Student: Which surface of the target does this binder cover?

Tutor: The target is a cupin type-1 domain-containing protein from Dothideomycetidae, and the 85-residue minibinder lies across a patch of loops and neighbouring strands, mainly using its second helix. All the structures and outcomes here are computed rather than measured, so real binding may differ.

Student: Here is the target sequence: MAFKSTNLKERVDTVQEHWHPQHILTLNSSHSIKVASIKGDFVWHSHPDTDELFYCVSGGPFRIELCTSATSPQEAETKGPDETVNLRIGDVFCVPKAMQHRPMADVETGIMLIEKVGTVNTGERERDERTKDVPESAGK

And here is the starting binder: DLEEIKREVEEVKREAEELLAEIKRLEAAARDRAAERRLEALMLYTYMALSAIPDLLAIDDVEIIRKKLEAVKEEVESIRRRARQ

Predicted starting complex, target first:
Amino acid sequence: MAFKSTNLKERVDTVQEHWHPQHILTLNSSHSIKVASIKGDFVWHSHPDTDELFYCVSGGPFRIELCTSATSPQEAETKGPDETVNLRIGDVFCVPKAMQHRPMADVETGIMLIEKVGTVNTGERERDERTKDVPESAGK
Amino acid sequence: DLEEIKREVEEVKREAEELLAEIKRLEAAARDRAAERRLEALMLYTYMALSAIPDLLAIDDVEIIRKKLEAVKEEVESIRRRARQ
Repeated sequence: MAFKSTNLKERVDTVQEHWHPQHILTLNSSHSIKVASIKGDFVWHSHPDTDELFYCVSGGPFRIELCTSATSPQEAETKGPDETVNLRIGDVFCVPKAMQHRPMADVETGIMLIEKVGTVNTGERERDERTKDVPESAGK
Repeated sequence: DLEEIKREVEEVKREAEELLAEIKRLEAAARDRAAERRLEALMLYTYMALSAIPDLLAIDDVEIIRKKLEAVKEEVESIRRRARQ
């Protein structure tokens, strides 16, 4: 086995689908480093268990809309953003855990993401250990 | 055991990939803008779920994998139900 580095720009340049993060590596079995090609608007979301670091690798600038007063994607959609962060190549910004955010890019942009392993959109579906057995069909 | 739980991770990956393909077909056939936007959002949530899976294959702690995989499975099933509405 050879030890090799990964060039993030070269790697993201091979990604054909927008908004489909590709895994680069797992750090300390705890954090994931991913790259994504982005263009257009993402959806409002939050990650209650992890900060989410964004780094602009190529293209850009892009922006991250924040709704710091919202506690759900629906509320963020209704209120709209109350803060916006712009990132040009080389900029980094860390979205705090539980904060509603929506990345947006007018031009094709390559980004790197760092977040805890196994992160999904769980802002409205997060369960603690005591409540994880609630049947998914209960509300049908 | 670790080998069995990683096989389960691979099964969920296949289910999420099949779901993504289904959502893409539904979005391409959508007849109005509201349905198109809803399916596009579900596609983005599906990408997020798929992006979580490689970490689970790289981890060696069965209990961590099980907990995270359960969350991914719940998200995939939720997306599937919403896509078929």

I'm deciding whether to order its M48→K variant. Does that bind better or worse?

Tutor: Far worse, by prediction. Binder M48, on helix 2, nestles among target F42, H45, H47, V120 and N121. With lysine, no reliable binding arrangement emerges. Burying a charge among those rings and nonpolar groups is probably costly.

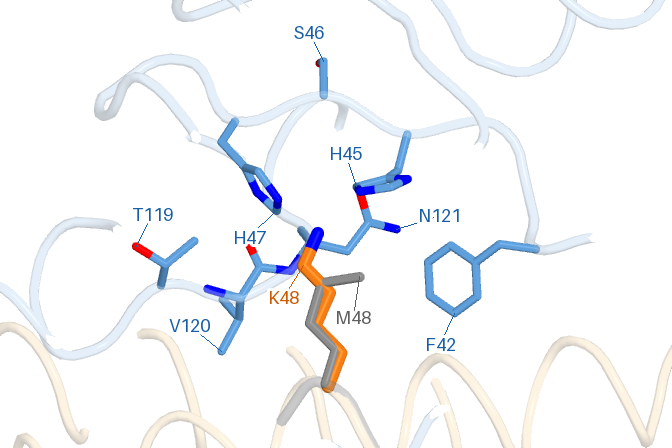
M48→K laid onto the earlier pose, with the old side chain gray, the new one orange, and target residues including F42, H45 and H47 blue. Only one of the repeated predictions is pictured each time, with dashes for its possible hydrogen bonds; the discussion ignores those that don't recur across predictions.

Student: Is the interaction likely to be reinforced by A52→R with E75→Y?

Tutor: No, likely severely undermined. Binder A52 sits against target G118, while binder E75, on helix 3, forms a salt bridge with target R125. The candidate cannot be placed with confidence. Arginine may crowd the loop and tyrosine removes a charge, but their effects can't be separated.

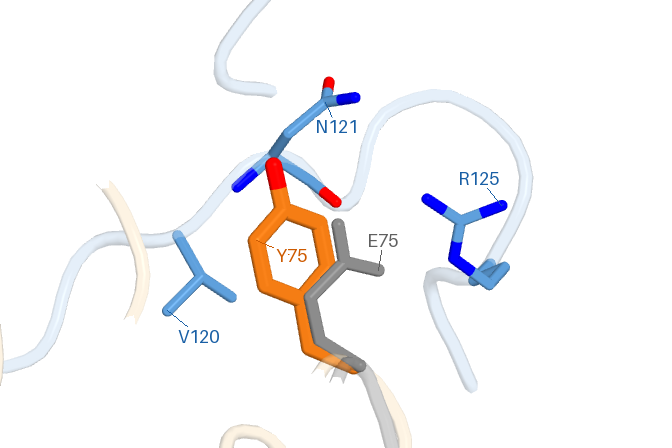
E75→Y laid onto the earlier pose, near target V120, N121 and R125.

Student: Is binding preserved with Y47→N and L56→S?

Tutor: No, predicted binding is greatly reduced, with no dependable fit. Binder Y47 hydrogen-bonds to target E17 and rests against E17, W19 and H20, whereas binder L56 only grazes target G118. Losing the ring is a plausible cause, though both residues change together.

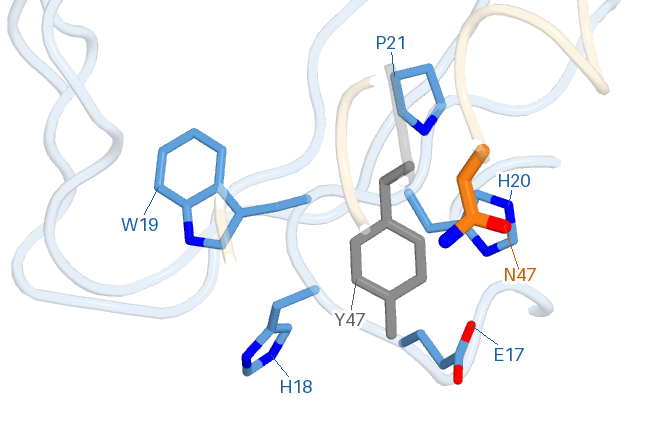
Y47→N laid onto the earlier pose, beside target E17, W19 and H20.

Student: If the running best acquires A52→V, which way does binding move?

Tutor: Downward, most likely. Valine keeps the contact with target G118 and reaches V120, but the binder shifts. Its D55 loses hydrogen bonds to target H23 and T26 while gaining a salt bridge with K34. There seems to be little room for a branched side chain here.

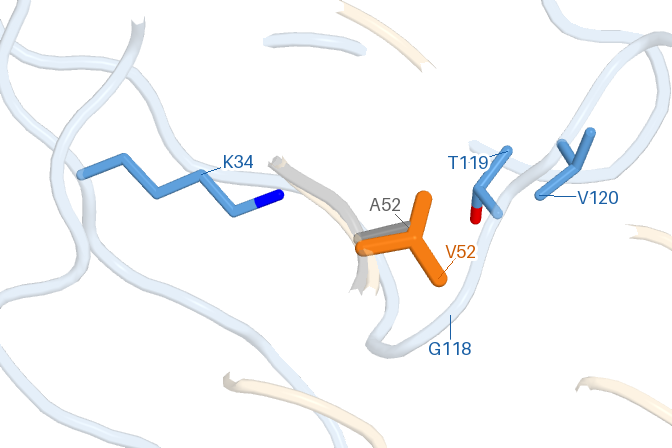
A52→V near target G118 and V120, with the old binder laid onto the new pose.

Student: Would an I59→Q candidate bind better or worse?

Tutor: Worse; expected binding drops. I59, in a binder loop, leans on target V117, whereas glutamine only brushes V117 and S29. The binder moves, and its D55 again lets go of its hydrogen bonds to target H23 and T26. A nonpolar side chain probably suits that valine better.

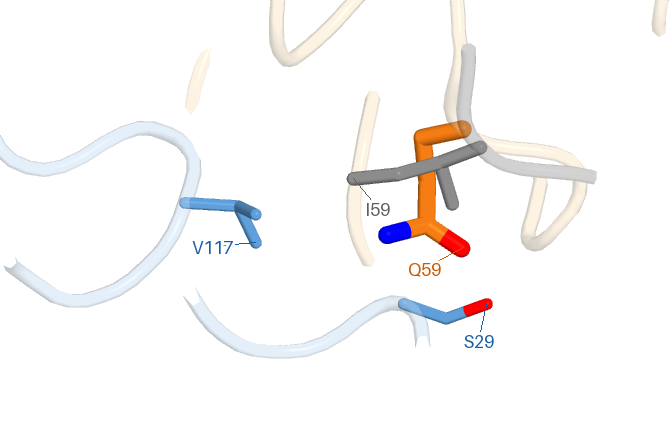
I59→Q beside target S29 and V117.

Student: Is L44→N likely to strengthen the interaction?

Tutor: No, it is predicted to weaken it greatly. L44, on binder helix 2, lies against target W19 and F42, and with asparagine no convincing complex forms. A short, polar amide is presumably a poor partner for those aromatic rings.

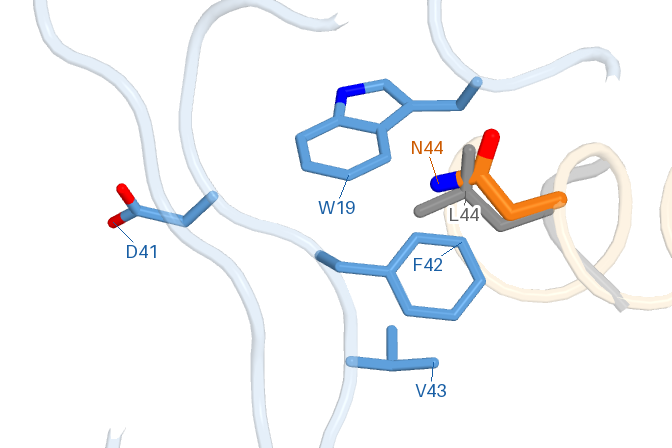
L44→N laid onto the earlier pose, near target W19 and F42.

Student: Does the Y47→F candidate preserve binding?

Tutor: Preserved and improved, in the prediction, so it becomes the running best. Phenylalanine gives up the hydrogen bond to target E17 but still lies against E17, W19 and H20, suggesting that the hydroxyl is dispensable. Elsewhere, binder A58 meets target T26, and binder K68 hydrogen-bonds to the backbone of target V117.

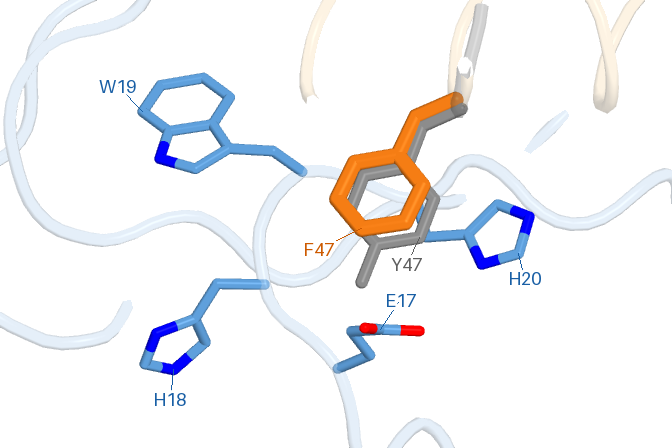
Y47→F beside target E17, W19 and H20.

Student: Suppose that design acquires F47→N. Where does binding go?

Tutor: Sharply downward, most likely. The ring that covers target E17, W19 and H20 is gone, and the binder has no trustworthy placement. This isolates asparagine at 47 as damaging by itself, probably because it cannot supply the broad surface that tyrosine and phenylalanine share.

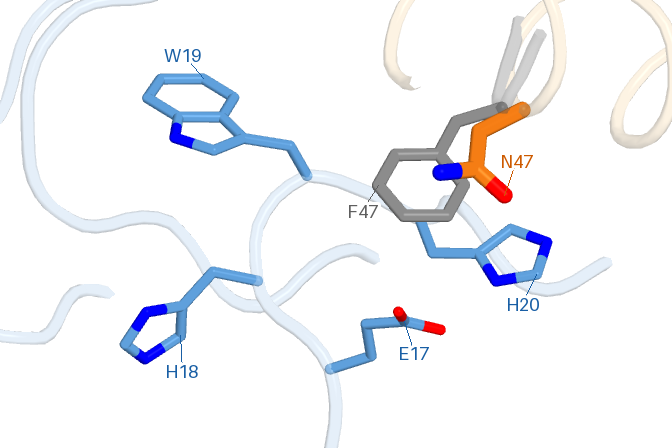
F47→N laid onto the earlier pose, beside target E17, W19 and H20.

Student: If I order L56→V with K68→R, should I expect better or worse binding?

Tutor: Expect much worse. K68, on binder helix 3, loses its packing and backbone hydrogen bond with target V117, and both new side chains merely skim target G118. The binder shifts, parting its M48 from target H47 and its A52 from target G118. Either mutation could be responsible.

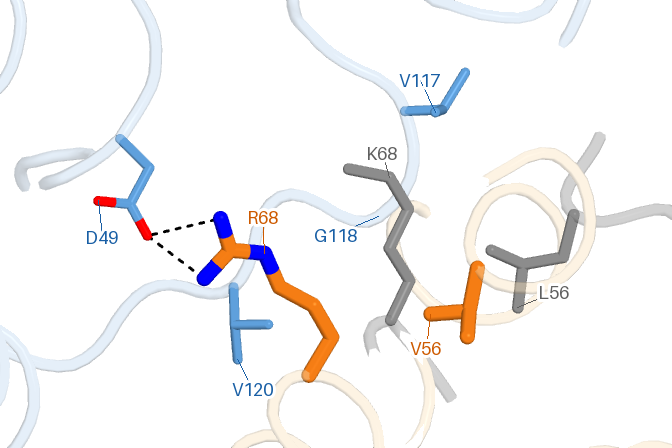
K68→R and L56→V near target V117, G118 and V120.

Student: Are D55→M and L56→M likely to reinforce the interaction?

Tutor: No, they are predicted to undermine it badly, leaving the placement uncertain. Binder D55, on helix 2, hydrogen-bonds to target H23, T26 and S32, while binder L56 has only glancing contact with target V117 and G118. Methionine cannot reproduce that polar network, a likely explanation that this pair doesn't isolate.

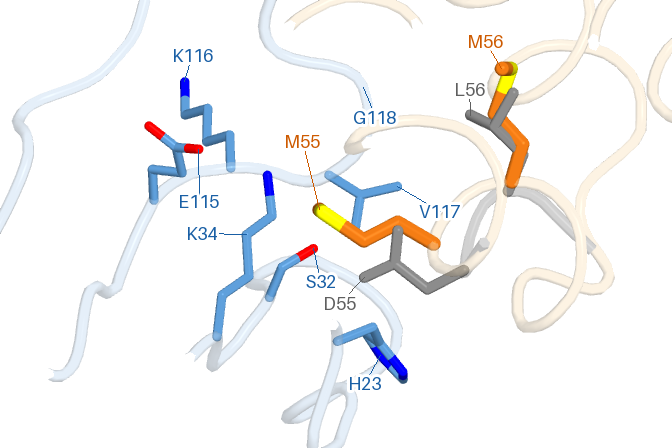
D55→M and L56→M laid onto the earlier pose, near target H23, S32, K34 and V117.

Student: Is binding preserved with D1→G?

Tutor: Yes, and predicted to improve, so G1 joins F47 in the running best. Neither residue at the binder's tip has lasting contact with the target. Distant contacts change, with binder I59 gaining target S29 and binder A58 losing target T26, but they don't clearly explain the improvement.

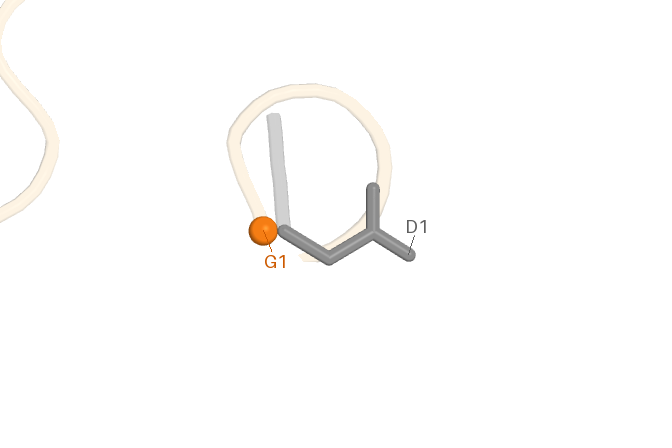
D1→G, with no target residue close enough to be drawn.

Student: In which direction would S51→Y move binding?

Tutor: Far downward, by prediction. Binder S51, on helix 2, touches target P21 and K34 and hydrogen-bonds to the lysine. Tyrosine still touches both but loses that bond, and binder M48 loses contact with target H47 and V120. The bulky ring may keep the helix from seating closely.

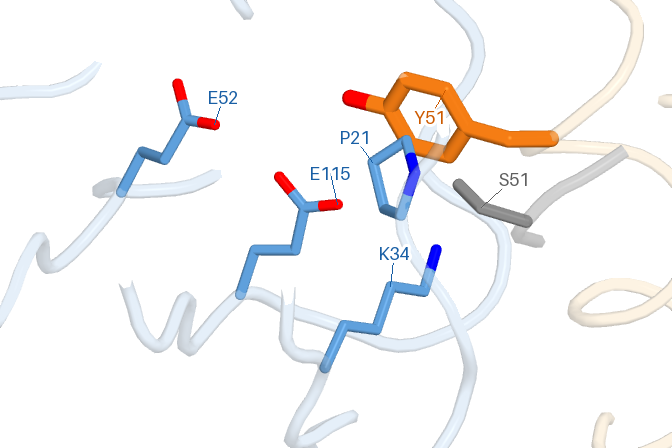
S51→Y near target P21, K34, E52 and E115.

Student: Does an S78→H candidate bind better or worse than the running best?

Tutor: Neither; computed binding is about the same, and the mutation isn't kept. On binder helix 3, serine scarcely reaches target R125, whereas histidine rests against it and binder E75 regains its salt bridge there. Extra contact with this arginine apparently adds little.

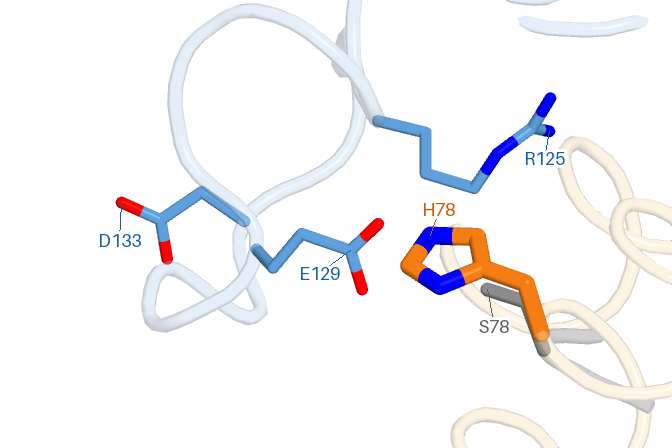
S78→H near target R125, E129 and D133.

Student: Is the interaction likely to be reinforced by R37→Q?

Tutor: No, predicted binding falls steeply. Neither side chain at this helix 2 position holds a consistent target contact. Binder D55 loses its hydrogen bond to target T26 and gains links to K34 and G118, but the contacts don't account for so large a drop.

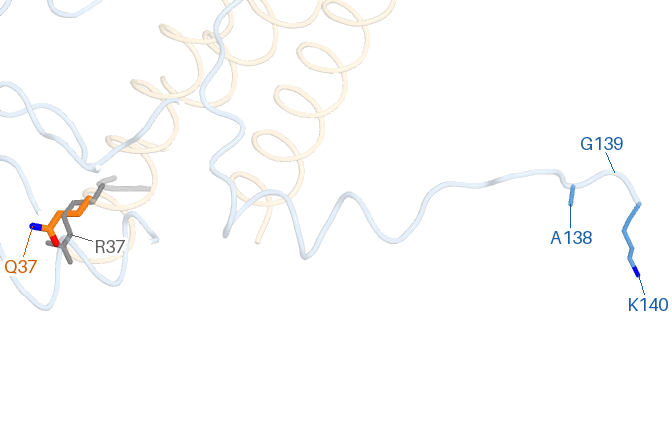
R37→Q with target A138, G139 and K140.

Student: Is binding preserved with E40→R and P54→D?

Tutor: Preserved and improved, as modelled, and both enter the running best. Binder E40 has no stable target contact, but R40 hydrogen-bonds to the backbone of target D41. Binder D54 touches target H23 less than proline does, although removing proline may ease helix 2. Neither mutation can take sole credit.

Binder D55 also trades hydrogen bonds to target H23 and T26 for a salt bridge with K34 and a bond to the G118 backbone. Those new links appear in weaker candidates too, so they are no sure sign of improvement.

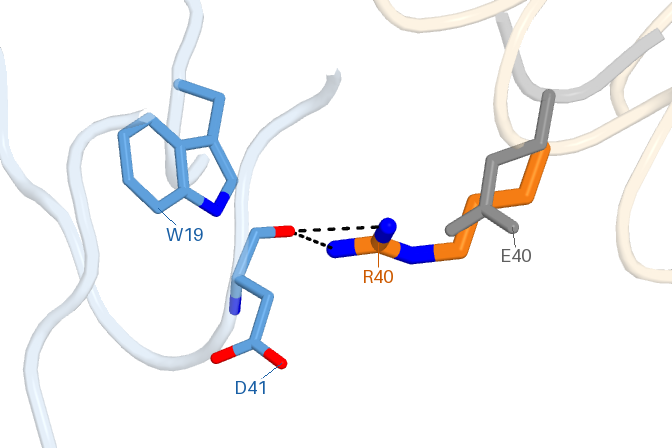
E40→R beside target W19 and D41.

Student: If the running best acquires K67→E, where does binding move?

Tutor: Probably nowhere; it stays flat in the prediction, so K67 remains. Neither residue at this helix 3 position steadily engages the target, which may be why reversing the charge is tolerated. Binder L44 picks up contact with target V43 without evident benefit.

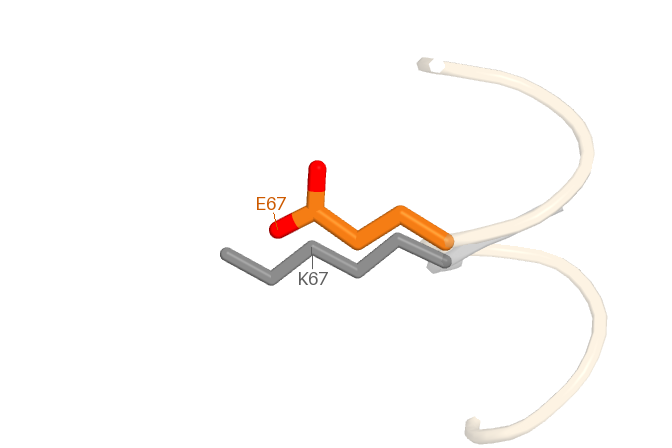
K67→E, with no target residue near enough to be drawn.

Student: Would ordering L50→N with I59→S get me a better or worse binder?

Tutor: A far worse one is predicted, with no credible bound arrangement. Binder L50 only brushes target H20, while binder I59 now covers target T26, S29 and V117. Losing that nonpolar cover fits the glutamine result at 59, but the mutation at 50 may contribute too.

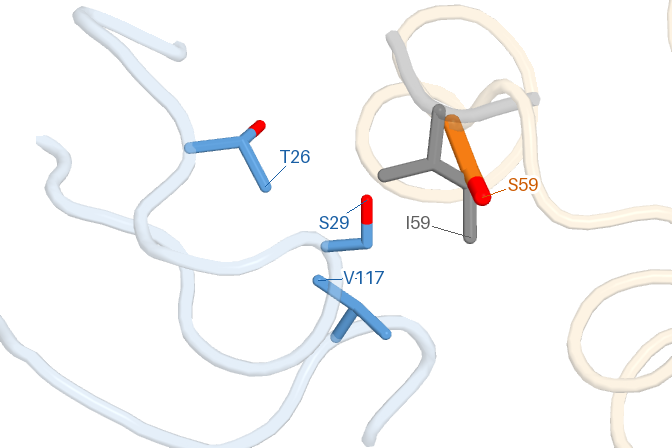
I59→S laid onto the earlier pose, near target T26, S29 and V117.

Student: Which design comes out best overall?

Tutor: The one carrying D1→G, E40→R, Y47→F and P54→D. It is predicted to bind far better than the start, with a confidently modelled interface.

Its sequence is: GLEEIKREVEEVKREAEELLAEIKRLEAAARDRAAERRLRALMLYTFMALSAIDDLLAIDDVEIIRKKLEAVKEEVESIRRRARQ

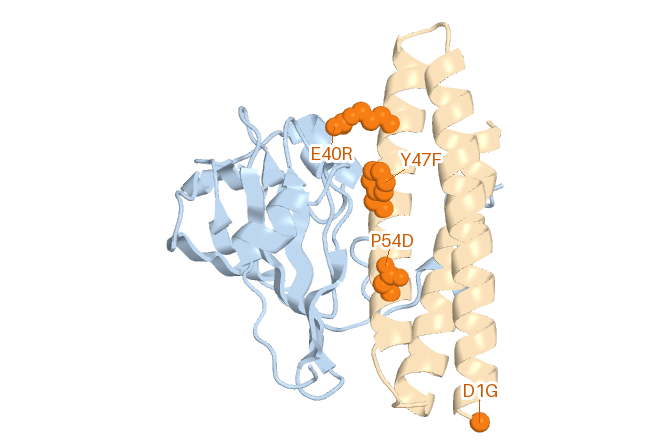
The whole final complex, with the target pale blue, the binder pale orange and the side chains that differ from the start as orange spheres.

Student: So what does this target want from a binder?

Tutor: The predictions favor a helix with a nonpolar stretch: leucine at 44 against target W19 and F42, an aromatic ring at 47, preferably phenylalanine, against target W19 and H20, and methionine at 48 among target F42, H45, H47 and V120. Further along, they favor small residues, with serine at 51 bonding to target K34 and alanine at 52 fitting against target G118. Isoleucine at 59 suits target V117.

With less certainty, because the evidence comes from paired mutations, they favor aspartate at 55 near target S32 and K34, leucine at 56 and lysine at 68 by target G118, and arginine at 40 together with aspartate at 54. They also prefer binder G1 and R37, for reasons the contacts leave open.

They argue against asparagine at 44 or 47, lysine at 48, a polar residue at 59, and added bulk at 51 or 52.